The target was an MmcQ/YjbR family DNA-binding protein from Archangium.

Target sequence: MKWPQLVKLGRELPEVSEGIWYRTPSLQVKKKHFVRLKEDGQSVVFVLESVDAQQFLIKALPKVFFITPHYEGWPAVLARLSKLSVKEARLRLRHAWLQKAPKKLISLLPPK

Starting minibinder sequence: DLLEKFGRGEMTREEAQRFKRLFPPELHSPIMEAARGNRAAARRVLEEARRILERGRLSKYSFDEVDFIDFLIDFLEKQ

The predicted pose of the binder on its target:
């Protein structure tokens, strides 16, 4: 997909807005970014619930998910937009949003 | 998990040296102290990291450094 499509999916979550994180577009909940476009315009950084999730995603879907060496051991993963499906995007957006959203907003999120 | 070891102050000196290199030099001293369990140093890391994002000249940092500072703030705020 492309960034505008990812934005559309992210807006399905409570209180999501578009912004600029540093110098690139981002999705934010209450001014906390949970997804940002990389400077190359072709990949995004998703916040993850754990480092284990990073390793799982890279192993399960290596054409989509990757890291650069700096991200090893951090709860985050990079995704290639051109390879990212709608189903996987929704899942990653929900998990990333959960890491940044205020606790009171979490109760507004539908059960999966 | 290095981030959880950092939060517990249970990093080895070698682990802390590698960890701090993800961040700008202004954070190195308080990161090294916090990595060894100094709770006042952990508060200083949080305060300095917030100052960098709010008042700093972000153009002097890499995109990855800015991301890691934000991740570190989120982690420390949850402690």
């Amino acid at each position: 997909m492309k960034w505008p499509q990812l934005v559309k999916l992210g807006r399905e979550l409570p209180e999501v807005s578009e912004g600029i994180w540093y110098r690139t577009p981002s999705l934010q909940v209450k001014k906390k970014h949970f997804v940002r476009l990389k400077e190359d315009g072709q990949s995004v950084v998703f916040v993850l619930e754990s480092v284990d999730a990073q390793q799982f995603l890279i192993k399960a879907l290596p054409k989509v998910f990757f890291i650069t060496p700096h991200y090893e051991g951090w709860p985050a993963v990079l995704a290639r937009l051109s390879k990212l499906s709608v189903k996987e995007a929704r899942l990653r957006l929900r998990h990333a949003w959960l890491q940044k959203a205020p606790k009171k907003l979490i109760s507004l999120l539908p059960p999966k | 998990d290095l981030l959880e070891k950092f939060g517990r102050g249970e990093m080895t000196r070698e682990e802390a040296q590698r960890f701090k290199r993800l961040f700008p030099p202004e954070l190195h001293s308080p990161i090294m102290e916090a990595a060894r369990g100094n709770r006042a140093a952990a508060r200083r890391v949080l305060e300095e990291a917030r100052r960098i994002l709010e008042r700093g000249r972000l153009s002097k940092y890499s995109f990855d450094e800015v991301d890691f500072i934000d991740f570190l703030i989120d982690f420390l705020e949850k402690q």

All structures and binding effects described here were computed, and none was measured.

The first mutant changed the binder from D to E at position 64 and from F to K at position 68, both in helix 5. Predicted affinity was much higher, and this mutant became the reference, the best design so far. F68 had rested against the target's H70, Y71 and W74. K68 still lay against H70 and W74 but also hydrogen bonded to the backbone and side chain of H70, a pattern suited to lysine's long carbon chain and polar tip. E64 simply packed against H70, giving up D64's hydrogen bond to it and the salt bridge to target K38. Nearby, binder D67 gained a hydrogen bond to H70. The new bonds around this histidine may explain the gain, though this mutant could not separate the substitutions.

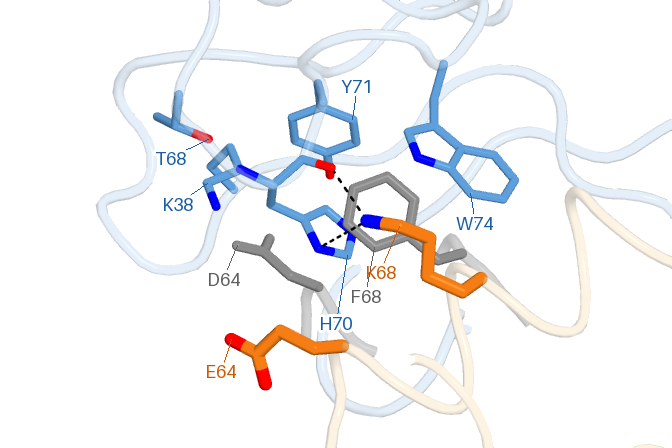
F to K at position 68 and D to E at position 64, with old side chains in gray, new ones in orange, and target residues including K38, H70, Y71 and W74 in blue. Throughout, dashed lines are the polar contacts of just the one model drawn; the discussion ignores those that don't recur across predictions.

Changing K to Y at position 78, near the end of helix 5, was computed to be unfavorable. K78 had donated a hydrogen bond to the backbone of target Q99, whereas the tyrosine made no lasting contact with the target. A flexible lysine probably reached that backbone more easily than a rigid ring could.

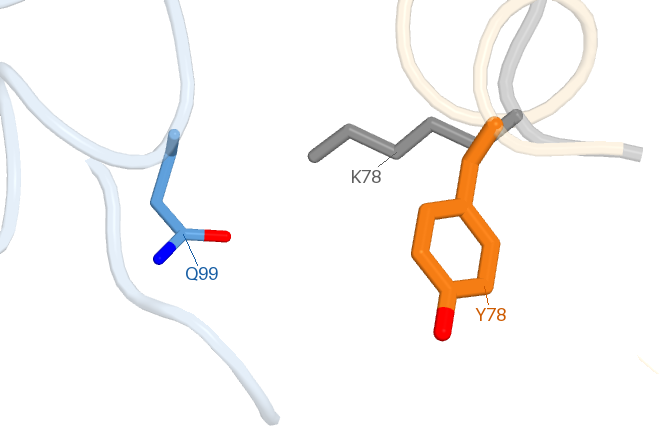
K to Y at position 78, shown with target Q99.

The next mutant combined L to V at position 3, in helix 1, with D to Y at position 74, in helix 5. Its predicted affinity was far lower. V3 touched target W74, as the leucine had. Binder D74 had only packed against target K100, while the tyrosine spread across V47, P75, Q99 and K100 and hydrogen bonded to Q99 and the L48 backbone. These richer contacts did not explain the loss, and either substitution could have caused it.

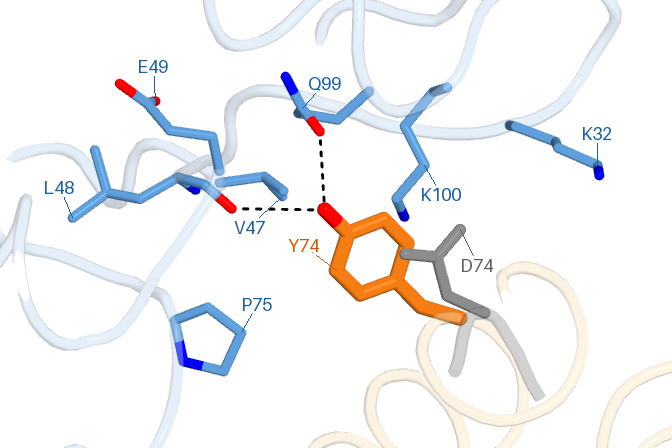
D to Y at position 74, shown with target residues including V47, L48, P75, Q99 and K100.

K to V at position 68 was computed to be strongly unfavorable. The short, nonpolar valine kept contact with target W74 but had none of the lysine's interactions with H70. The binder shifted on the target, and its D67 also let go of H70, suggesting that K68 helped hold this part of the helix in place.

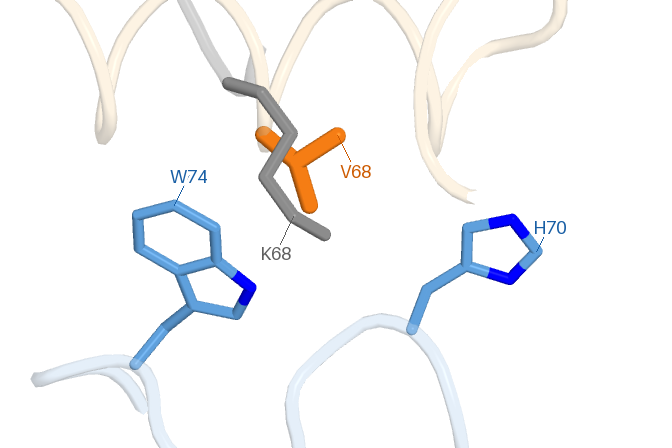
K to V at position 68, shown with target H70 and W74.

Predicted affinity was much lower with S to T at position 62, in the loop before helix 5, together with E to M at position 64. Threonine only grazed target Y22, as serine had, and methionine packed against target H70, as glutamate had. The contacts therefore offered no explanation, and the cost could not be assigned to the lost charge or the added branch.

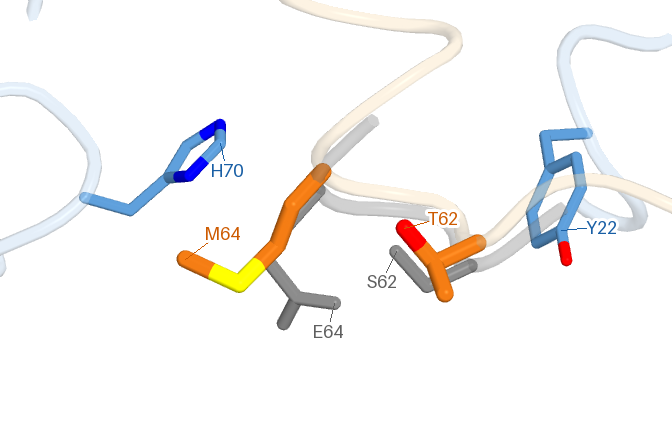
E to M at position 64 and S to T at position 62, shown with target Y22 and H70.

With K to M at position 68, predicted affinity was again far lower. Methionine is long and flexible like lysine, and it packed against the target's H70, Y71 and W74. However, it did not hydrogen bond to H70, and binder D67 lost its own bond to that residue. Filling the space was apparently not enough without the polar tip.

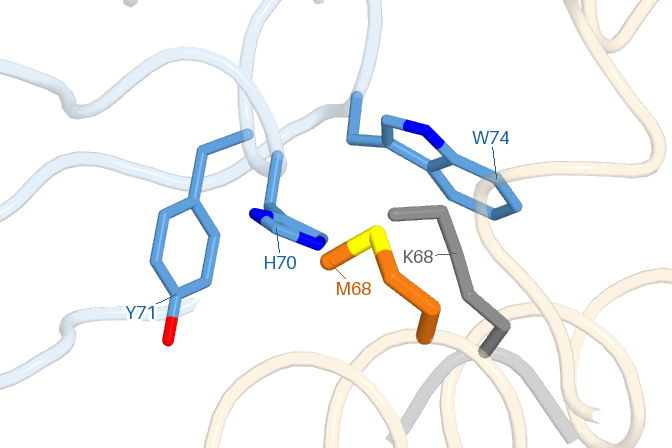
K to M at position 68, shown with target H70, Y71 and W74.

V to I at position 66 and E to Q at position 77, both in helix 5, left predicted affinity about the same, and the reference was kept. V66 had packed against target W21 and Y22, while isoleucine retained W21 alone. Q77 gave up the glutamate's salt bridge to target K32 and only brushed that lysine. Unless the effects canceled, the salt bridge mattered little and a slightly larger branched side chain was tolerated at 66.

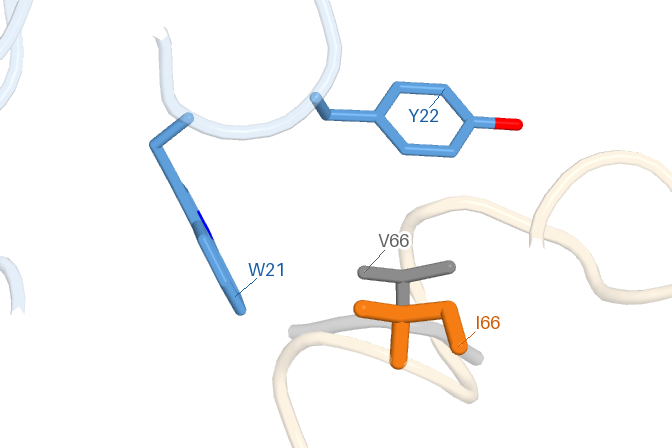
V to I at position 66, shown with target W21 and Y22.

The substitution of F to L at position 23, in a binder loop, was computed to be highly unfavorable. The phenylalanine had made only marginal contact with target W74, and leucine actually packed against it, so the local contacts did not account for the result. Elsewhere, binder D67 lost target H70 and binder F71 lost target P75. The ring may have supported the binder's own packing and so helped position helix 5.

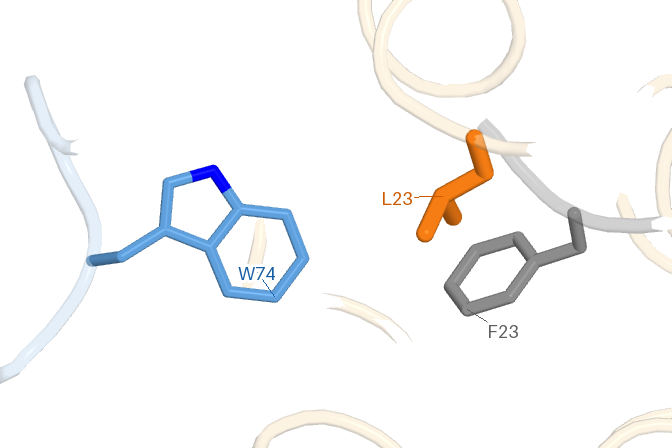
F to L at position 23, shown with target W74.

For F to Q at position 63, at the start of helix 5, predicted affinity was far lower. F63 had lain against target Y22 and R36. Glutamine kept those contacts and added hydrogen bonds to target T24 and R36, but binder D67 lost H70 and binder F19 lost W74. A flat ring can pack broadly against tyrosine and arginine, and the new polar bonds apparently did not replace that fit.

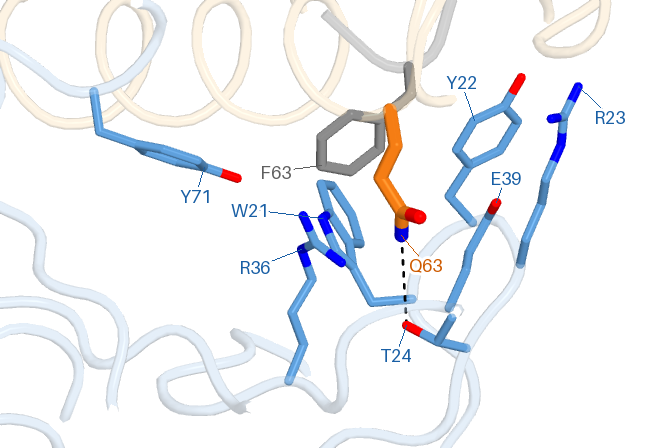
F to Q at position 63, shown with target residues including Y22, T24 and R36.

K to F at position 68 restored the starting residue while keeping E64, and it was computed to be very unfavorable. The ring packed against target H70 and W74 without the lysine's hydrogen bonds, the binder moved, and its D67 again parted from H70. This isolated the value of K68 alongside E64. Valine, methionine and phenylalanine had all fallen well short, most likely because none could bond to H70 as lysine did.

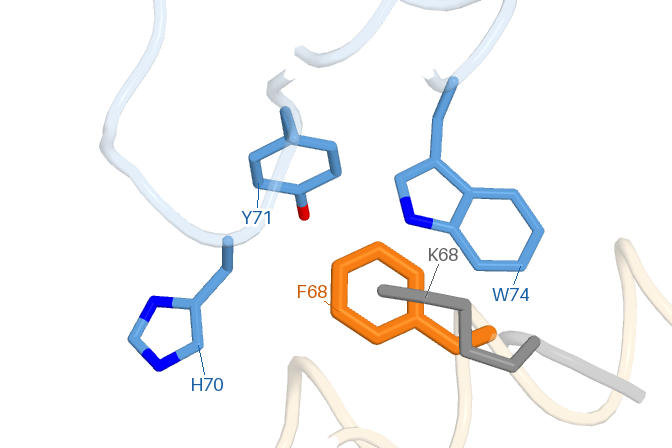
K to F at position 68, shown with target H70, Y71 and W74.

A mutant with F to D at position 63 had much lower predicted affinity. Aspartate still touched target Y22 and R36 and formed salt bridges with R36 and K38, matching their positive charge. Meanwhile, binder D67 and K68 each lost hydrogen bonding to target H70. As with glutamine, new polar contacts seemed a poor trade for the ring and the arrangement around H70.

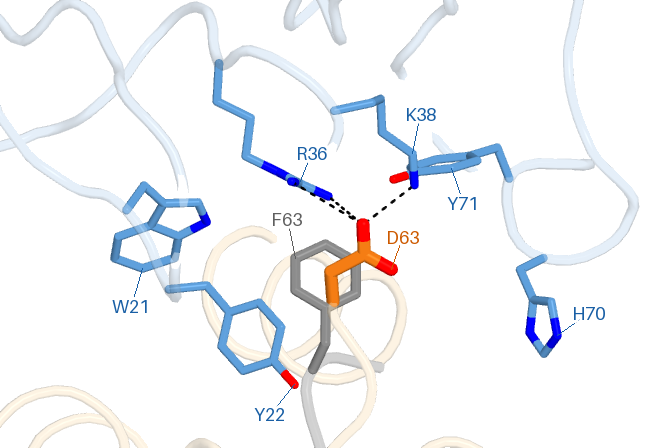
F to D at position 63, shown with target residues including Y22, R36 and K38.

V to S at position 66 was computed to be unfavorable by a wide margin. Serine hydrogen bonded to target R36 but abandoned the valine's packing against W21 and Y22, and binder D67 lost H70. Those aromatic rings probably needed a nonpolar partner, which a small hydroxyl side chain could not supply.

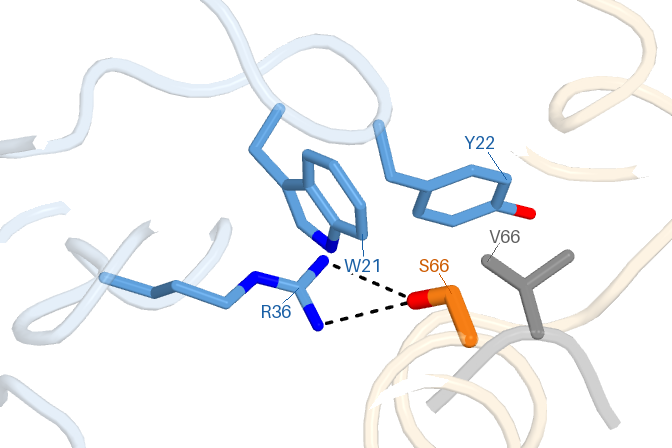
V to S at position 66, shown with target W21, Y22 and R36.

Y to L at position 61, in the loop before helix 5, was paired with E to H at position 77. Predicted affinity was far lower. Y61 had made a backbone hydrogen bond to target Y22, whereas leucine merely skimmed target R23. H77 lost the salt bridge to target K32, and binder K68 lost a hydrogen bond to H70. Since the K32 bridge had been removed earlier without an evident cost, position 61 was the likelier cause, although histidine could have brought a penalty of its own.

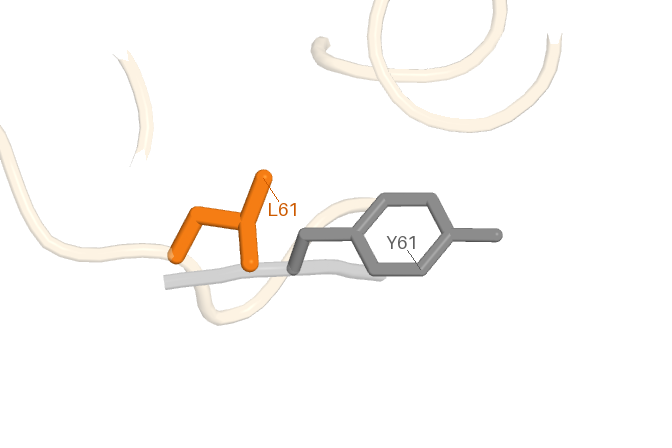
Y to L at position 61, with no target residue near enough to be drawn.

Replacing L with F at position 3 was computed to be strongly unfavorable. L3 had packed against target W74, but with phenylalanine the complex could not be modelled with confidence, so no new contacts could be read. The larger ring may not have fitted between helix 1 and the tryptophan.

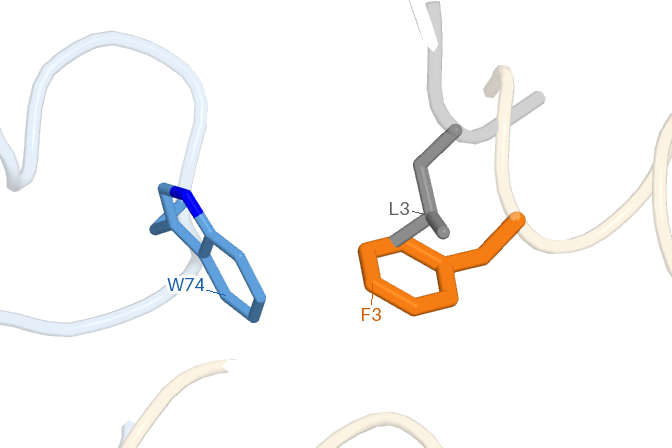
L to F at position 3, shown with target W74.

Predicted affinity was lower with F to I at position 63. Isoleucine packed against target Y22 and R36, like phenylalanine, and binder D67 gained a salt bridge to R36. The loss was smaller than with glutamine or aspartate, suggesting that nonpolar bulk supplied part of what this site needed and a flat aromatic ring supplied it better.

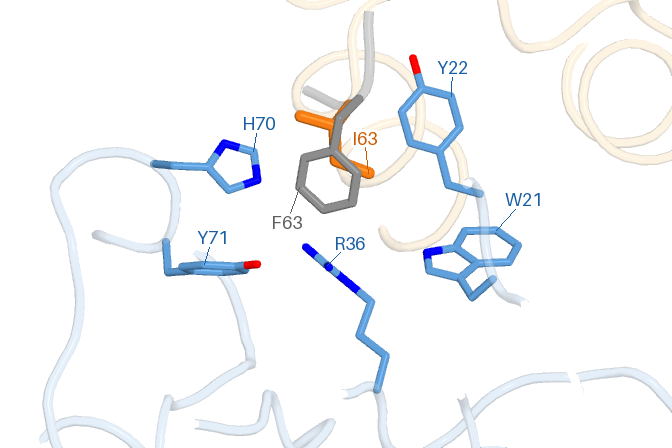
F to I at position 63, shown with target residues including W21, Y22 and R36.

L to V at position 3, this time alone, gave much lower predicted affinity. The leucine's contact with target W74 gave way to a complex with no reliable binding arrangement. With both a smaller and a larger side chain disfavored, the site appeared to need leucine's particular shape. This substitution could also have accounted for the earlier loss when it was combined with tyrosine at binder position 74, leaving that tyrosine's effect unknown.

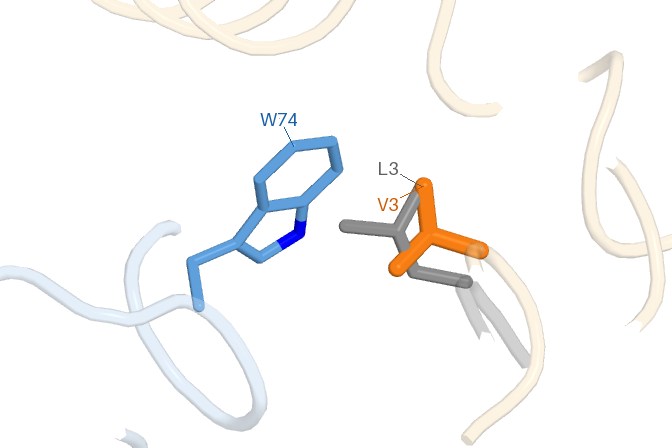
L to V at position 3, shown with target W74.

The change of V to P at position 66 was computed to be highly unfavorable. Valine had packed against target W21 and Y22, while the proline mutant could not be placed confidently on the target. Proline lacks a backbone NH and restricts the chain, so it may have distorted the helix that carried most of the interface.

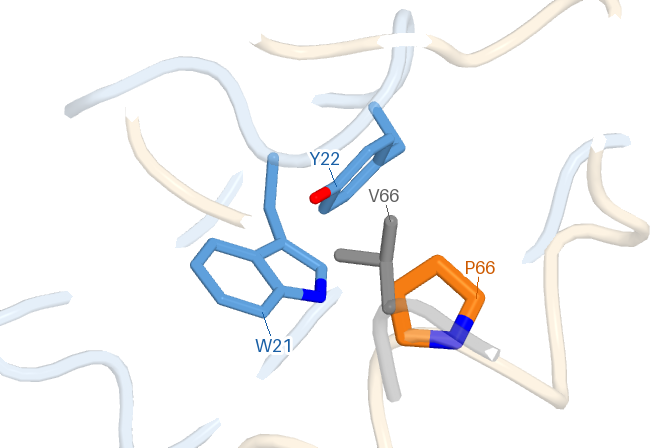
V to P at position 66, shown with target W21 and Y22.

D to T at position 74 was computed to be favorable, and this mutant became the reference. In the previous reference, the aspartate had only packed against target K100, despite their opposite charges. Threonine hydrogen bonded to K100 and packed against both it and Q99. Binder L3 also gained contact with target P75, and binder K78 with Q99. A small neutral side chain with a hydroxyl and a methyl group may have suited this spot better than a charge without a steady salt bridge.

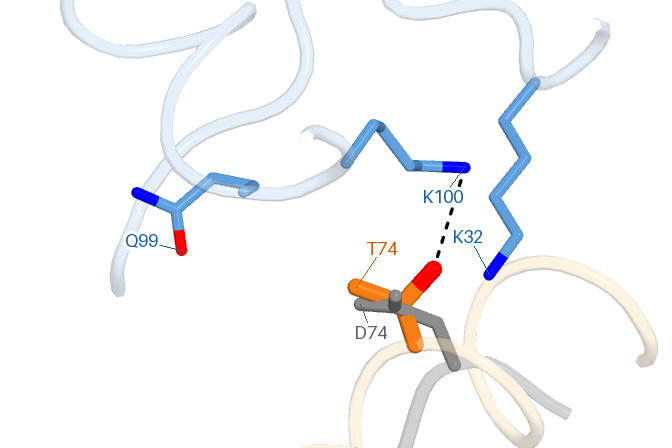
D to T at position 74, shown with target K32, Q99 and K100.

With D to S at position 1, the binder's N terminus, predicted affinity was higher, and the substitution was carried forward. Aspartate had touched target V51, and serine touched both V51 and G73. Far along the chain, binder K78 gained a hydrogen bond to the target's E49 backbone while losing its packing against Q99. A small uncharged residue probably sat more comfortably beside the nonpolar valine.

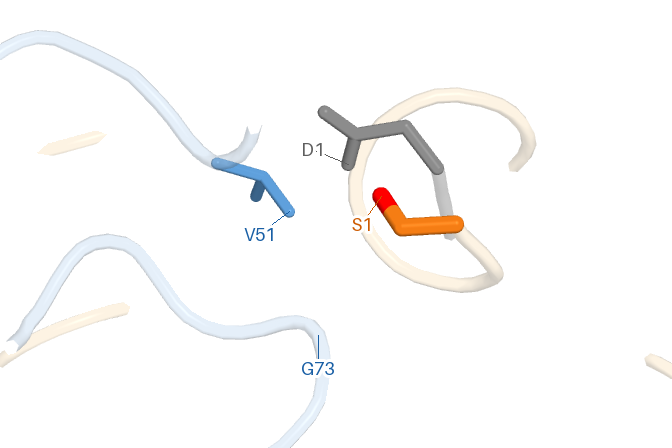
D to S at position 1, shown with target V51 and G73.

That mutant was the best design overall. It carried S1, E64, K68 and T74, its interface was modelled with confidence, and its predicted affinity was much higher than that of the starting design.

Final sequence: SLLEKFGRGEMTREEAQRFKRLFPPELHSPIMEAARGNRAAARRVLEEARRILERGRLSKYSFEEVDKIDFLITFLEKQ

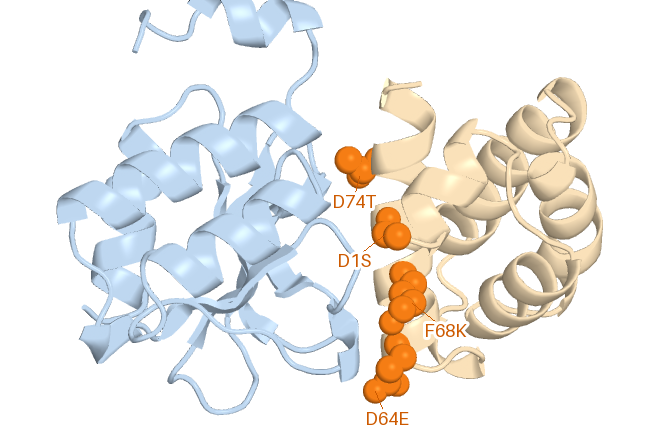
The final complex, with the target in pale blue, the binder in pale orange, and side chains that differ from the start as orange spheres.

Taken together, the predictions favored a binder that laid helix 5 across the target and hydrogen bonded to its H70. The clearest preference was lysine at binder position 68, supported by D67, which bonded to target W21, H70 and Y71. Many unfavorable mutants lost the link between D67 and H70 even when the substitution lay elsewhere.

Around the target's aromatic residues, the predictions favored well-fitted nonpolar side chains: leucine at binder position 3 against W74, phenylalanine at 63 against Y22 and R36, and valine or possibly isoleucine at 66 against W21. They also favored keeping F23 and, less certainly, Y61. Toward the edges, they preferred serine at 1, threonine at 74 and lysine at 78. Binder F71 packed against target Y71, W74, P75 and A76, and binder D70 formed a salt bridge with target K100, but neither was varied. Nor was binder E4, which remained close to the like-charged target D52.

The predictions argued against nonpolar residues at 68, polar residues at 63, serine or proline at 66, tyrosine at 78, and resizing the side chain at 3. Extra hydrogen bonds or salt bridges to target R36 and K38 did not make up for lost packing or lost bonds to H70.